# Fitting a minibinder to louse thioredoxin domain-containing protein 12

This site mixes nonpolar and aromatic side chains with acids and bases. A binder has to cover the greasy surface while giving nearby charges a partner or access to water. The target is thioredoxin domain-containing protein 12 from lice (Phthiraptera), possibly a single domain of it, and the binder is a helical protein of 67 residues. All structures and binding effects here are computed predictions, not measurements.

Target sequence: MGKIESKEKIYWVNDIEKAVLIAGFTKKPVFLMILKSLCPTCKTLEPEYLQDKDFRILSKFFVMARSVDQKSVEELYAVDGHYVPRILFLDSSGKPMEEFYNSTAKKPEAKYFYPQAEEVVGSMRNVLYHFYSTTKNEE

Starting binder: SLAAELARMTPEEREVFLRLRAIFDRRPASSDAAKRERMYRNFARRLRAEGAADGTGFLPSLLAELQ

The predicted pose of the binder on its target:
């Protein structure tokens, strides 16, 4: 693993309060990825998400927020548990949109776990469809 | 209308829009054609607004991702 190739492809916001302020200002939803540094699954899956071209394209329409080892974030967004990795979506005011979870999840107690990038992209599409298909966005 | 938005796009904006459309056409979120057309119109409006307001990198960055 020589020089890191991951220059500026995704701008990650590590402070959820800042991410929510940016979301309100830019009128974007928030993509929130909750991780721990001592998490083998996180180390396997995050690169797979980031290399997916659809993921990278859709991410431009979200405020991309990333939490690593932040207990307050882990607790505040413990919708169905404290496992990692978890991916949640917030509206532009910072309210969780809990209806956007991995609908293909095999484990009902881990609805926000995404074992494949394709499933993450699926939820991202659904969030953006919701966000952009209303008449409010026409104004 | 979507057609009106597309007619006002630059070639670069149109390329980005068509690739975004392909992402959504692969798995339509619903059978509601009017809502899908509304979504595409609003995407087109967002891309045009971003292109007009920001010469600093949104559209070039997105085009780079499409390479």
């Amino acid at each position: 693993m020589g020089k890191i190739e991951s220059k500026e492809k995704i701008y990650w916001v590590n402070d959820i309060e800042k991410a929510v302020l940016i979301a309100g200002f830019t009128k974007k939803p928030v993509f929130l990825m909750i991780l721990k540094s001592l998490c083998p699954t996180c180390k396997t899956l995050e690169p797979e998400y980031l290399q997916d071209k659809d993921f990278r394209i859709l991410s431009k329409f979200f405020v991309m927020a990333r939490s690593v080892d932040q207990k307050s974030v882990e607790e505040l967004y413990a919708v169905d548990g404290h496992y990692v990795p978890r991916i949640l979506f917030l509206d532009s005011s910072g309210k969780p949109m809990e209806e956007f979870y991995n609908s293909t999840a095999k484990k009902p107690e881990a609805k926000y776990f995404y074992p494949q990038a394709e499933e993450v992209v699926g939820s991202m599409r659904n969030v953006l469809y919701h966000f952009y298909s209303t008449t409010k966005n026409e104004e | 209308s979507l057609a009106a938005e597309l007619a006002r796009m630059t070639p670069e904006e149109r390329e980005v829009f068509l690739r975004l459309r392909a992402i959504f056409d692969r798995r339509p979120a619903s059978s509601d054609a009017a809502k899908r057309e509304r979504m595409y119109r609003n995407f087109a409006r967002r891309l045009r607004a971003e292109g007009a307001a920001d010469g600093t990198g949104f559209l070039p960055s997105l085009l780079a991702e499409l390479q």

Each mutant is built from the working design, the best binder so far, and compared with it. Edits are always to the binder.

## E65L

E65L leaves predicted affinity about the same and is not kept. In helix 4, E65 forms a salt bridge with target R56. Leucine gives that up but lies against target E8, R56 and I57, so the added packing may offset the lost charge pair.

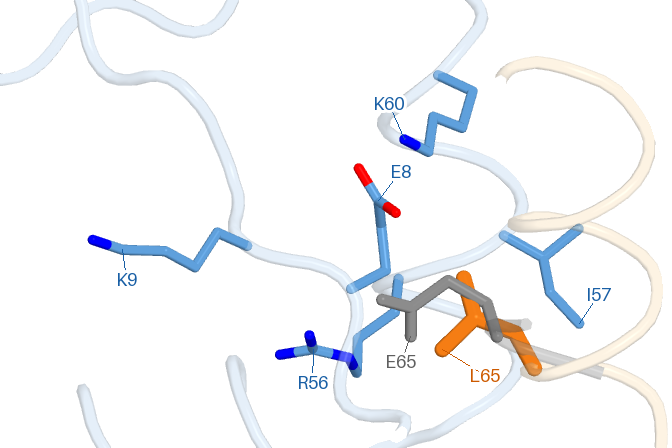
E65L near target E8, R56 and I57, with the old side chain gray, the new one orange and target residues blue. Throughout, dashed lines are the polar contacts of just the one model drawn; the discussion ignores those that don't recur across predictions.

## L62F

With L62F, predicted affinity increases. In helix 4, leucine contacts target I57 and K60; phenylalanine keeps both and also reaches target F61. The larger ring plausibly covers this nonpolar patch more fully. This mutant becomes the working design.

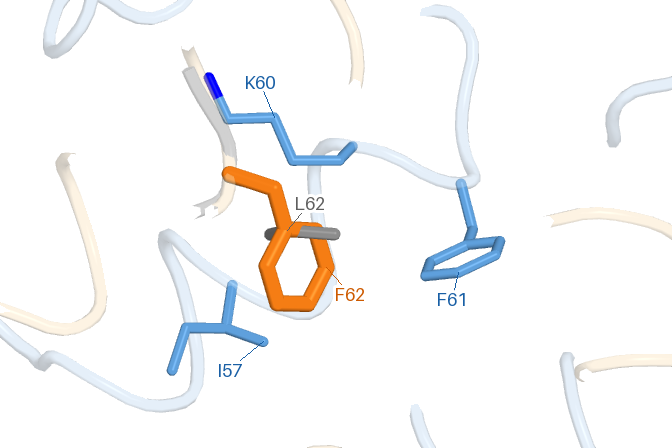
L62F beside target I57, K60 and F61.

## F24I and R27Q

Together, F24I and R27Q are expected to hurt badly and are discarded. F24 in helix 2 rests on target L58, R125 and L128, while loop residue R27 pairs with target E118 and lies along the like-charged target R125. The mutant has no reliable bound structure. Losing the ring, the salt bridge or both could be responsible.

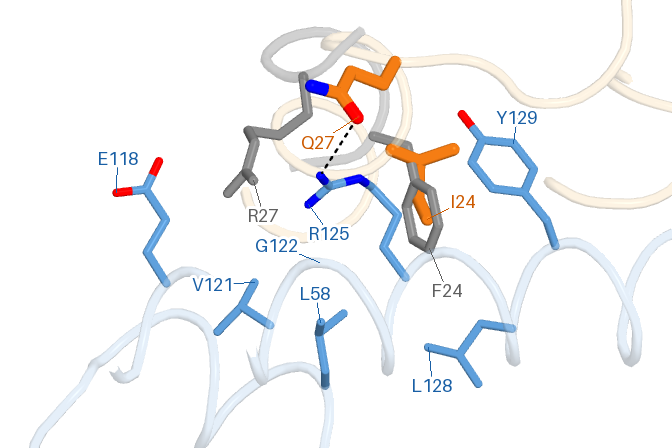
F24I and R27Q with target L58, E118, R125 and L128.

## F62L and E65D

The mutant carrying F62L and E65D ranks worse and is dropped. Aspartate preserves the salt bridge to target R56, but leucine no longer reaches target F61. That fits the earlier gain from L62F, although the shorter acid may also contribute.

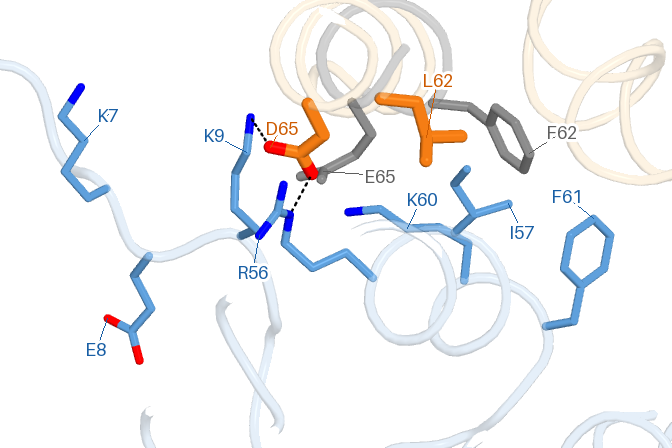
F62L and E65D facing target R56, I57, K60 and F61.

## D32S and L47P

Predicted affinity decreases sharply with D32S and L47P, and neither is kept. Loop residue D32 only grazes target Y129, as L47 does target F61, so those contacts hardly explain why the mutant cannot be placed reliably. Proline lacks a backbone NH and may disrupt helix 3, but its effect is not isolated.

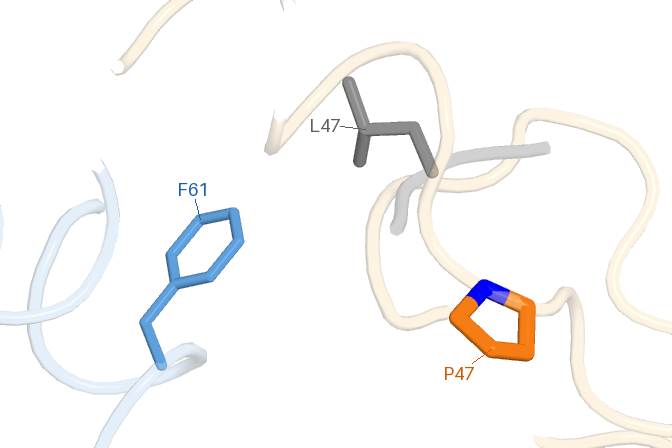
L47P near target F61, with the mutant overlaid on the earlier pose.

## L20A and R46K

L20A with R46K is expected to help, and both enter the working design. In helix 2, alanine still touches target F61. In helix 3, lysine retains arginine's hydrogen bond to the target T26 backbone and its packing on target K28, but loses the bonds to target K27 and Y132.

The binder also shifts: its E50 gains a salt bridge with target K28 and its L63 meets target I22, while its F58 and S61 leave target K60. The smaller side chains may allow a better overall fit, though neither can be credited alone.

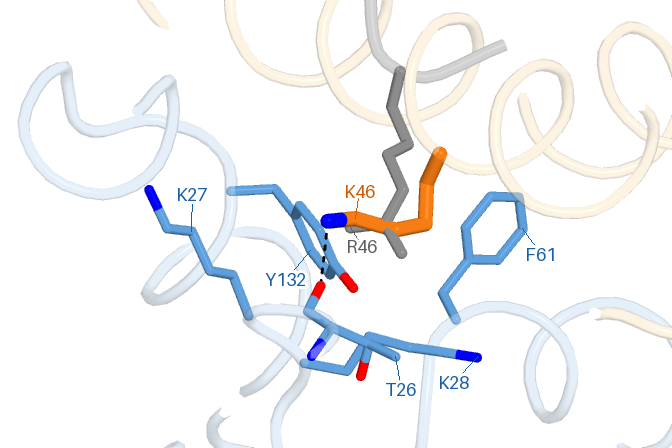
R46K among target T26, K27, K28 and Y132.

## E12M

E12M makes no appreciable difference to predicted affinity and is set aside. Glutamate and methionine in helix 2 both lie against target K7, suggesting that this contact does not depend on a negative charge.

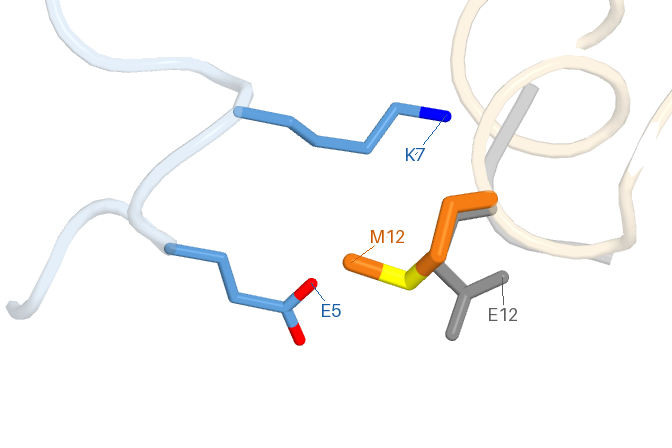
E12M near target E5 and K7.

## L59V

The L59V mutant ranks level with the working design, which stays. Leucine in this loop touches target F25 and T26, whereas the shorter valine has no persistent contact. That packing appears dispensable.

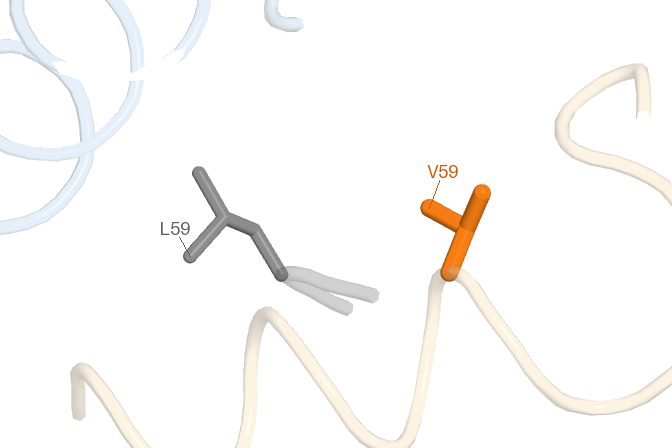
L59V, with the earlier binder overlaid on the new pose.

## V16S

V16S is expected neither to help nor to hurt, and is not adopted. Both side chains meet target K60 from helix 2, so this spot seems to accept a small residue whether polar or nonpolar.

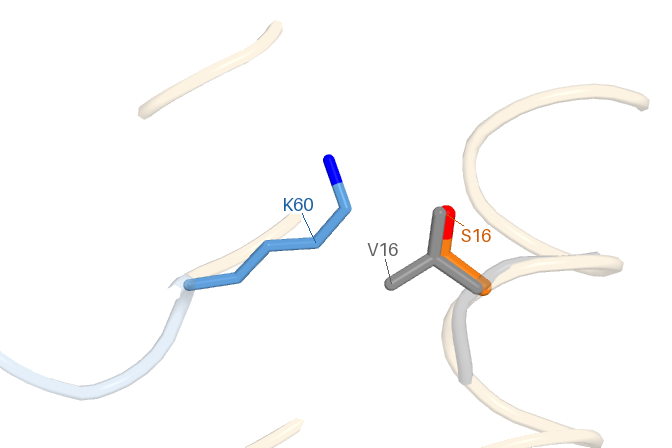
V16S next to target K60.

## M39H and L47Y

Combining M39H and L47Y ranks far worse, so the working design stands. In helix 3, M39 nestles against target Y129, Y132 and S133, and L47 now rests on target F61. No dependable complex emerges for the mutant. Stiff, more polar rings may fit poorly where flexible nonpolar chains sat, at either position or both.

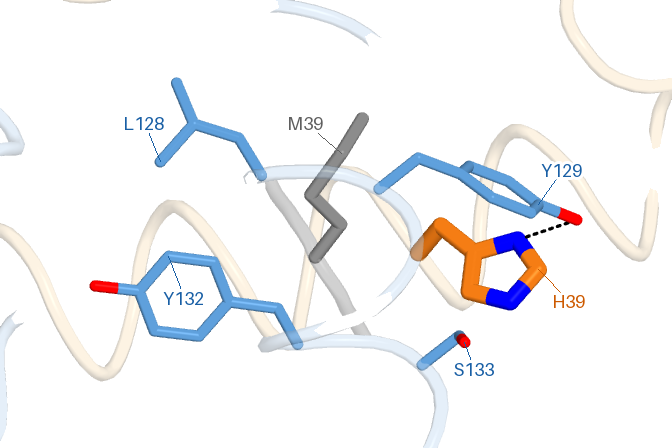
M39H with target L128, Y129, Y132 and S133.

## F43L and L63M

Predicted affinity holds steady with F43L and L63M, and neither is carried forward. In helix 3, leucine keeps phenylalanine's contacts with target F61 and Y132 but misses target L128. In helix 4, methionine takes over leucine's contact with target I22. Both swaps retain nonpolar character, which may be enough.

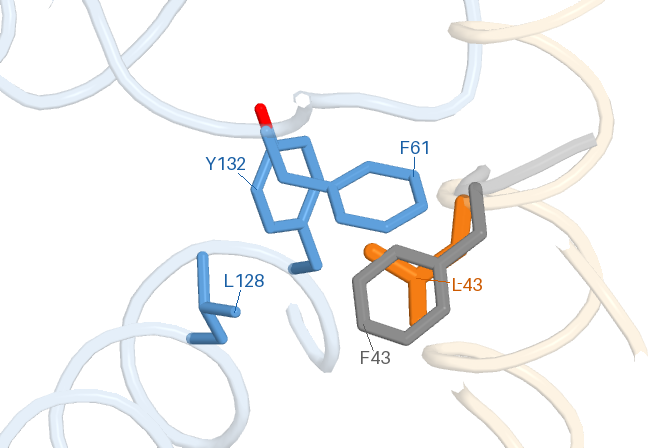
F43L facing target F61, L128 and Y132.

## F24Y and E50D

F24Y and E50D increase predicted affinity, giving a new working design. Tyrosine stays against target R125 and adds a hydrogen bond to its backbone, while giving up contact with target L128. Aspartate in helix 3 maintains the salt bridge to target K28, and binder N42 gains a hydrogen bond to target E138. The tyrosine hydroxyl is a plausible source of the gain, but the edits are not tested separately.

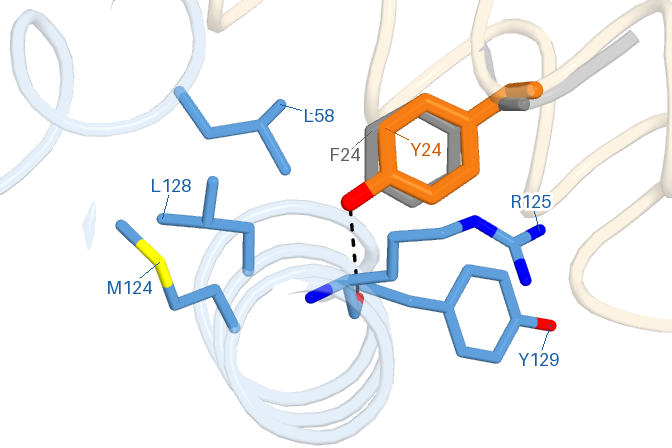
F24Y beside target R125 and L128.

## R41N and Q67N

A large decrease in predicted affinity follows R41N and Q67N, which are rejected. R41 in helix 3 forms a salt bridge with target E138, and the terminal Q67 touches target W12. Neither asparagine holds a lasting contact, perhaps for lack of reach or, at position 41, charge. Binder contacts with target K7, K60 and the R125 backbone also disappear.

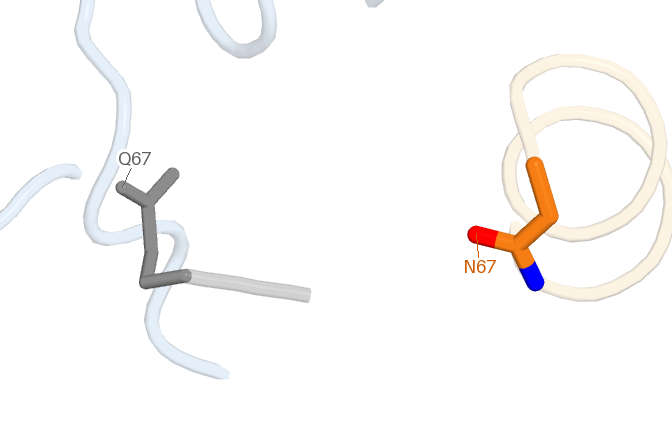
Q67N, with the earlier binder overlaid on the new pose.

## D50L and S61Y

D50L plus S61Y is expected to hurt severely and goes no further. Leucine cannot replace the D50 salt bridge to target K28, and tyrosine adds bulk in helix 4 where serine just brushes target Y11. The mutant's placement is too uncertain to show whether lost charge or crowding matters more.

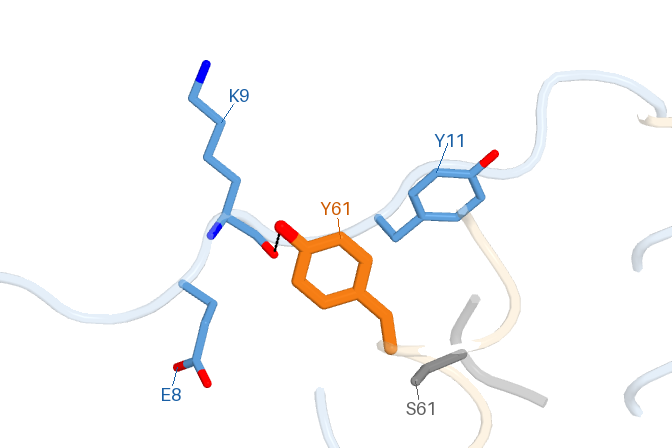
S61Y near target E8, K9 and Y11.

## Y24F and D50F

With Y24F and D50F, the binder ranks worse, and the working design is unchanged. F24 regains target L128 but loses the hydrogen bond to the target R125 backbone. F50 trades the salt bridge with target K28 for packing on target T26. The new packing apparently cannot make up for the polar interactions lost together.

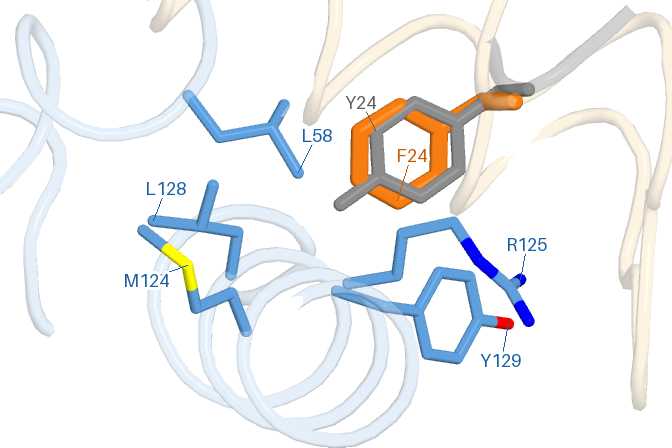
Y24F with target L58, R125 and L128.

## D32N and N42S

Predicted affinity decreases steeply for D32N with N42S, and both are discarded. N42 in helix 3 hydrogen-bonds to target E138 and the target Y132 backbone, a span serine may be too short to cover. D32 makes only glancing contact with target Y129, yet both mutants that replace it lack a reliable bound structure, so a role in shaping the binder's loop remains possible.

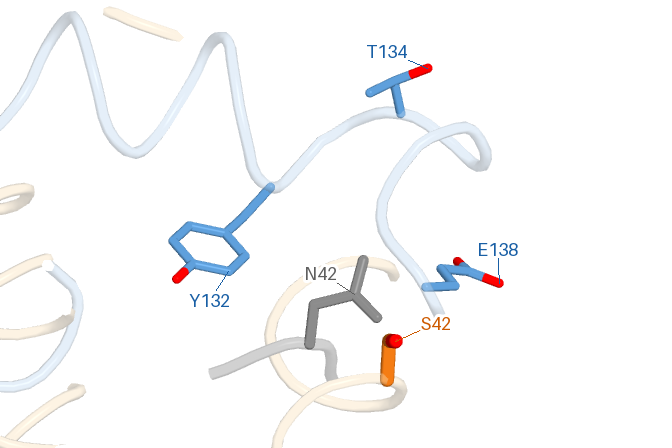
N42S near target Y132, T134 and E138, with the mutant overlaid on the earlier pose.

## The resulting design

The best design carries L20A, F24Y, R46K, E50D and L62F. It ranks far better than the start, and its interface is predicted with confidence.

Final binder: SLAAELARMTPEEREVFLRARAIYDRRPASSDAAKRERMYRNFARKLRADGAADGTGFLPSFLAELQ

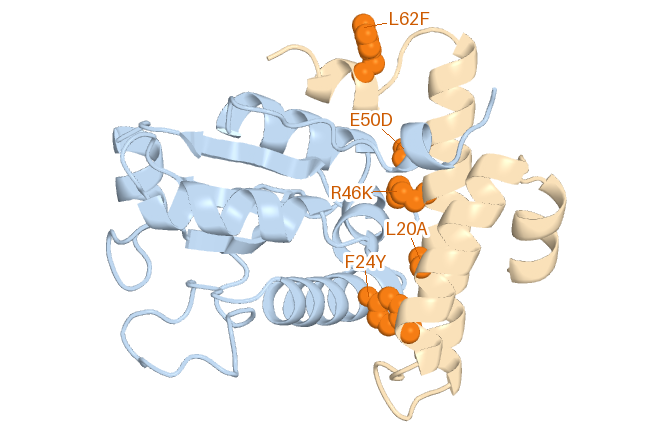
The final complex, with the target pale blue, the binder pale orange and side chains changed from the start as orange spheres.

## What this target wants

The predictions favor nonpolar cover from binder helices 2 and 3. Binder I23 lies over target I57 and L58, binder A20, F43 and L47 meet target F61, and binder M39 sits against target Y129 and Y132. Phenylalanine at binder position 62 is favored in the earlier pose, although it has no direct contact in the final one.

Around that core, the predictions favor matched polar groups. On the binder, these are tyrosine at 24 for the target R125 backbone, lysine at 46 for the target T26 and K27 backbone, an acid at 50 for target K28, and R38, R41 and N42 for target E138. Most of this evidence comes from paired edits or modelled contacts, so individual contributions are uncertain.

Binder positions 12, 16 and 59 look tolerant, as do conservative nonpolar swaps at 43 and 63. The predictions argue, again from paired edits, against proline or tyrosine at 47, histidine at 39, isoleucine at 24, nonpolar residues at 50, tyrosine at 61, replacing D32, and shortening the polar side chains at 27, 41, 42 and 67.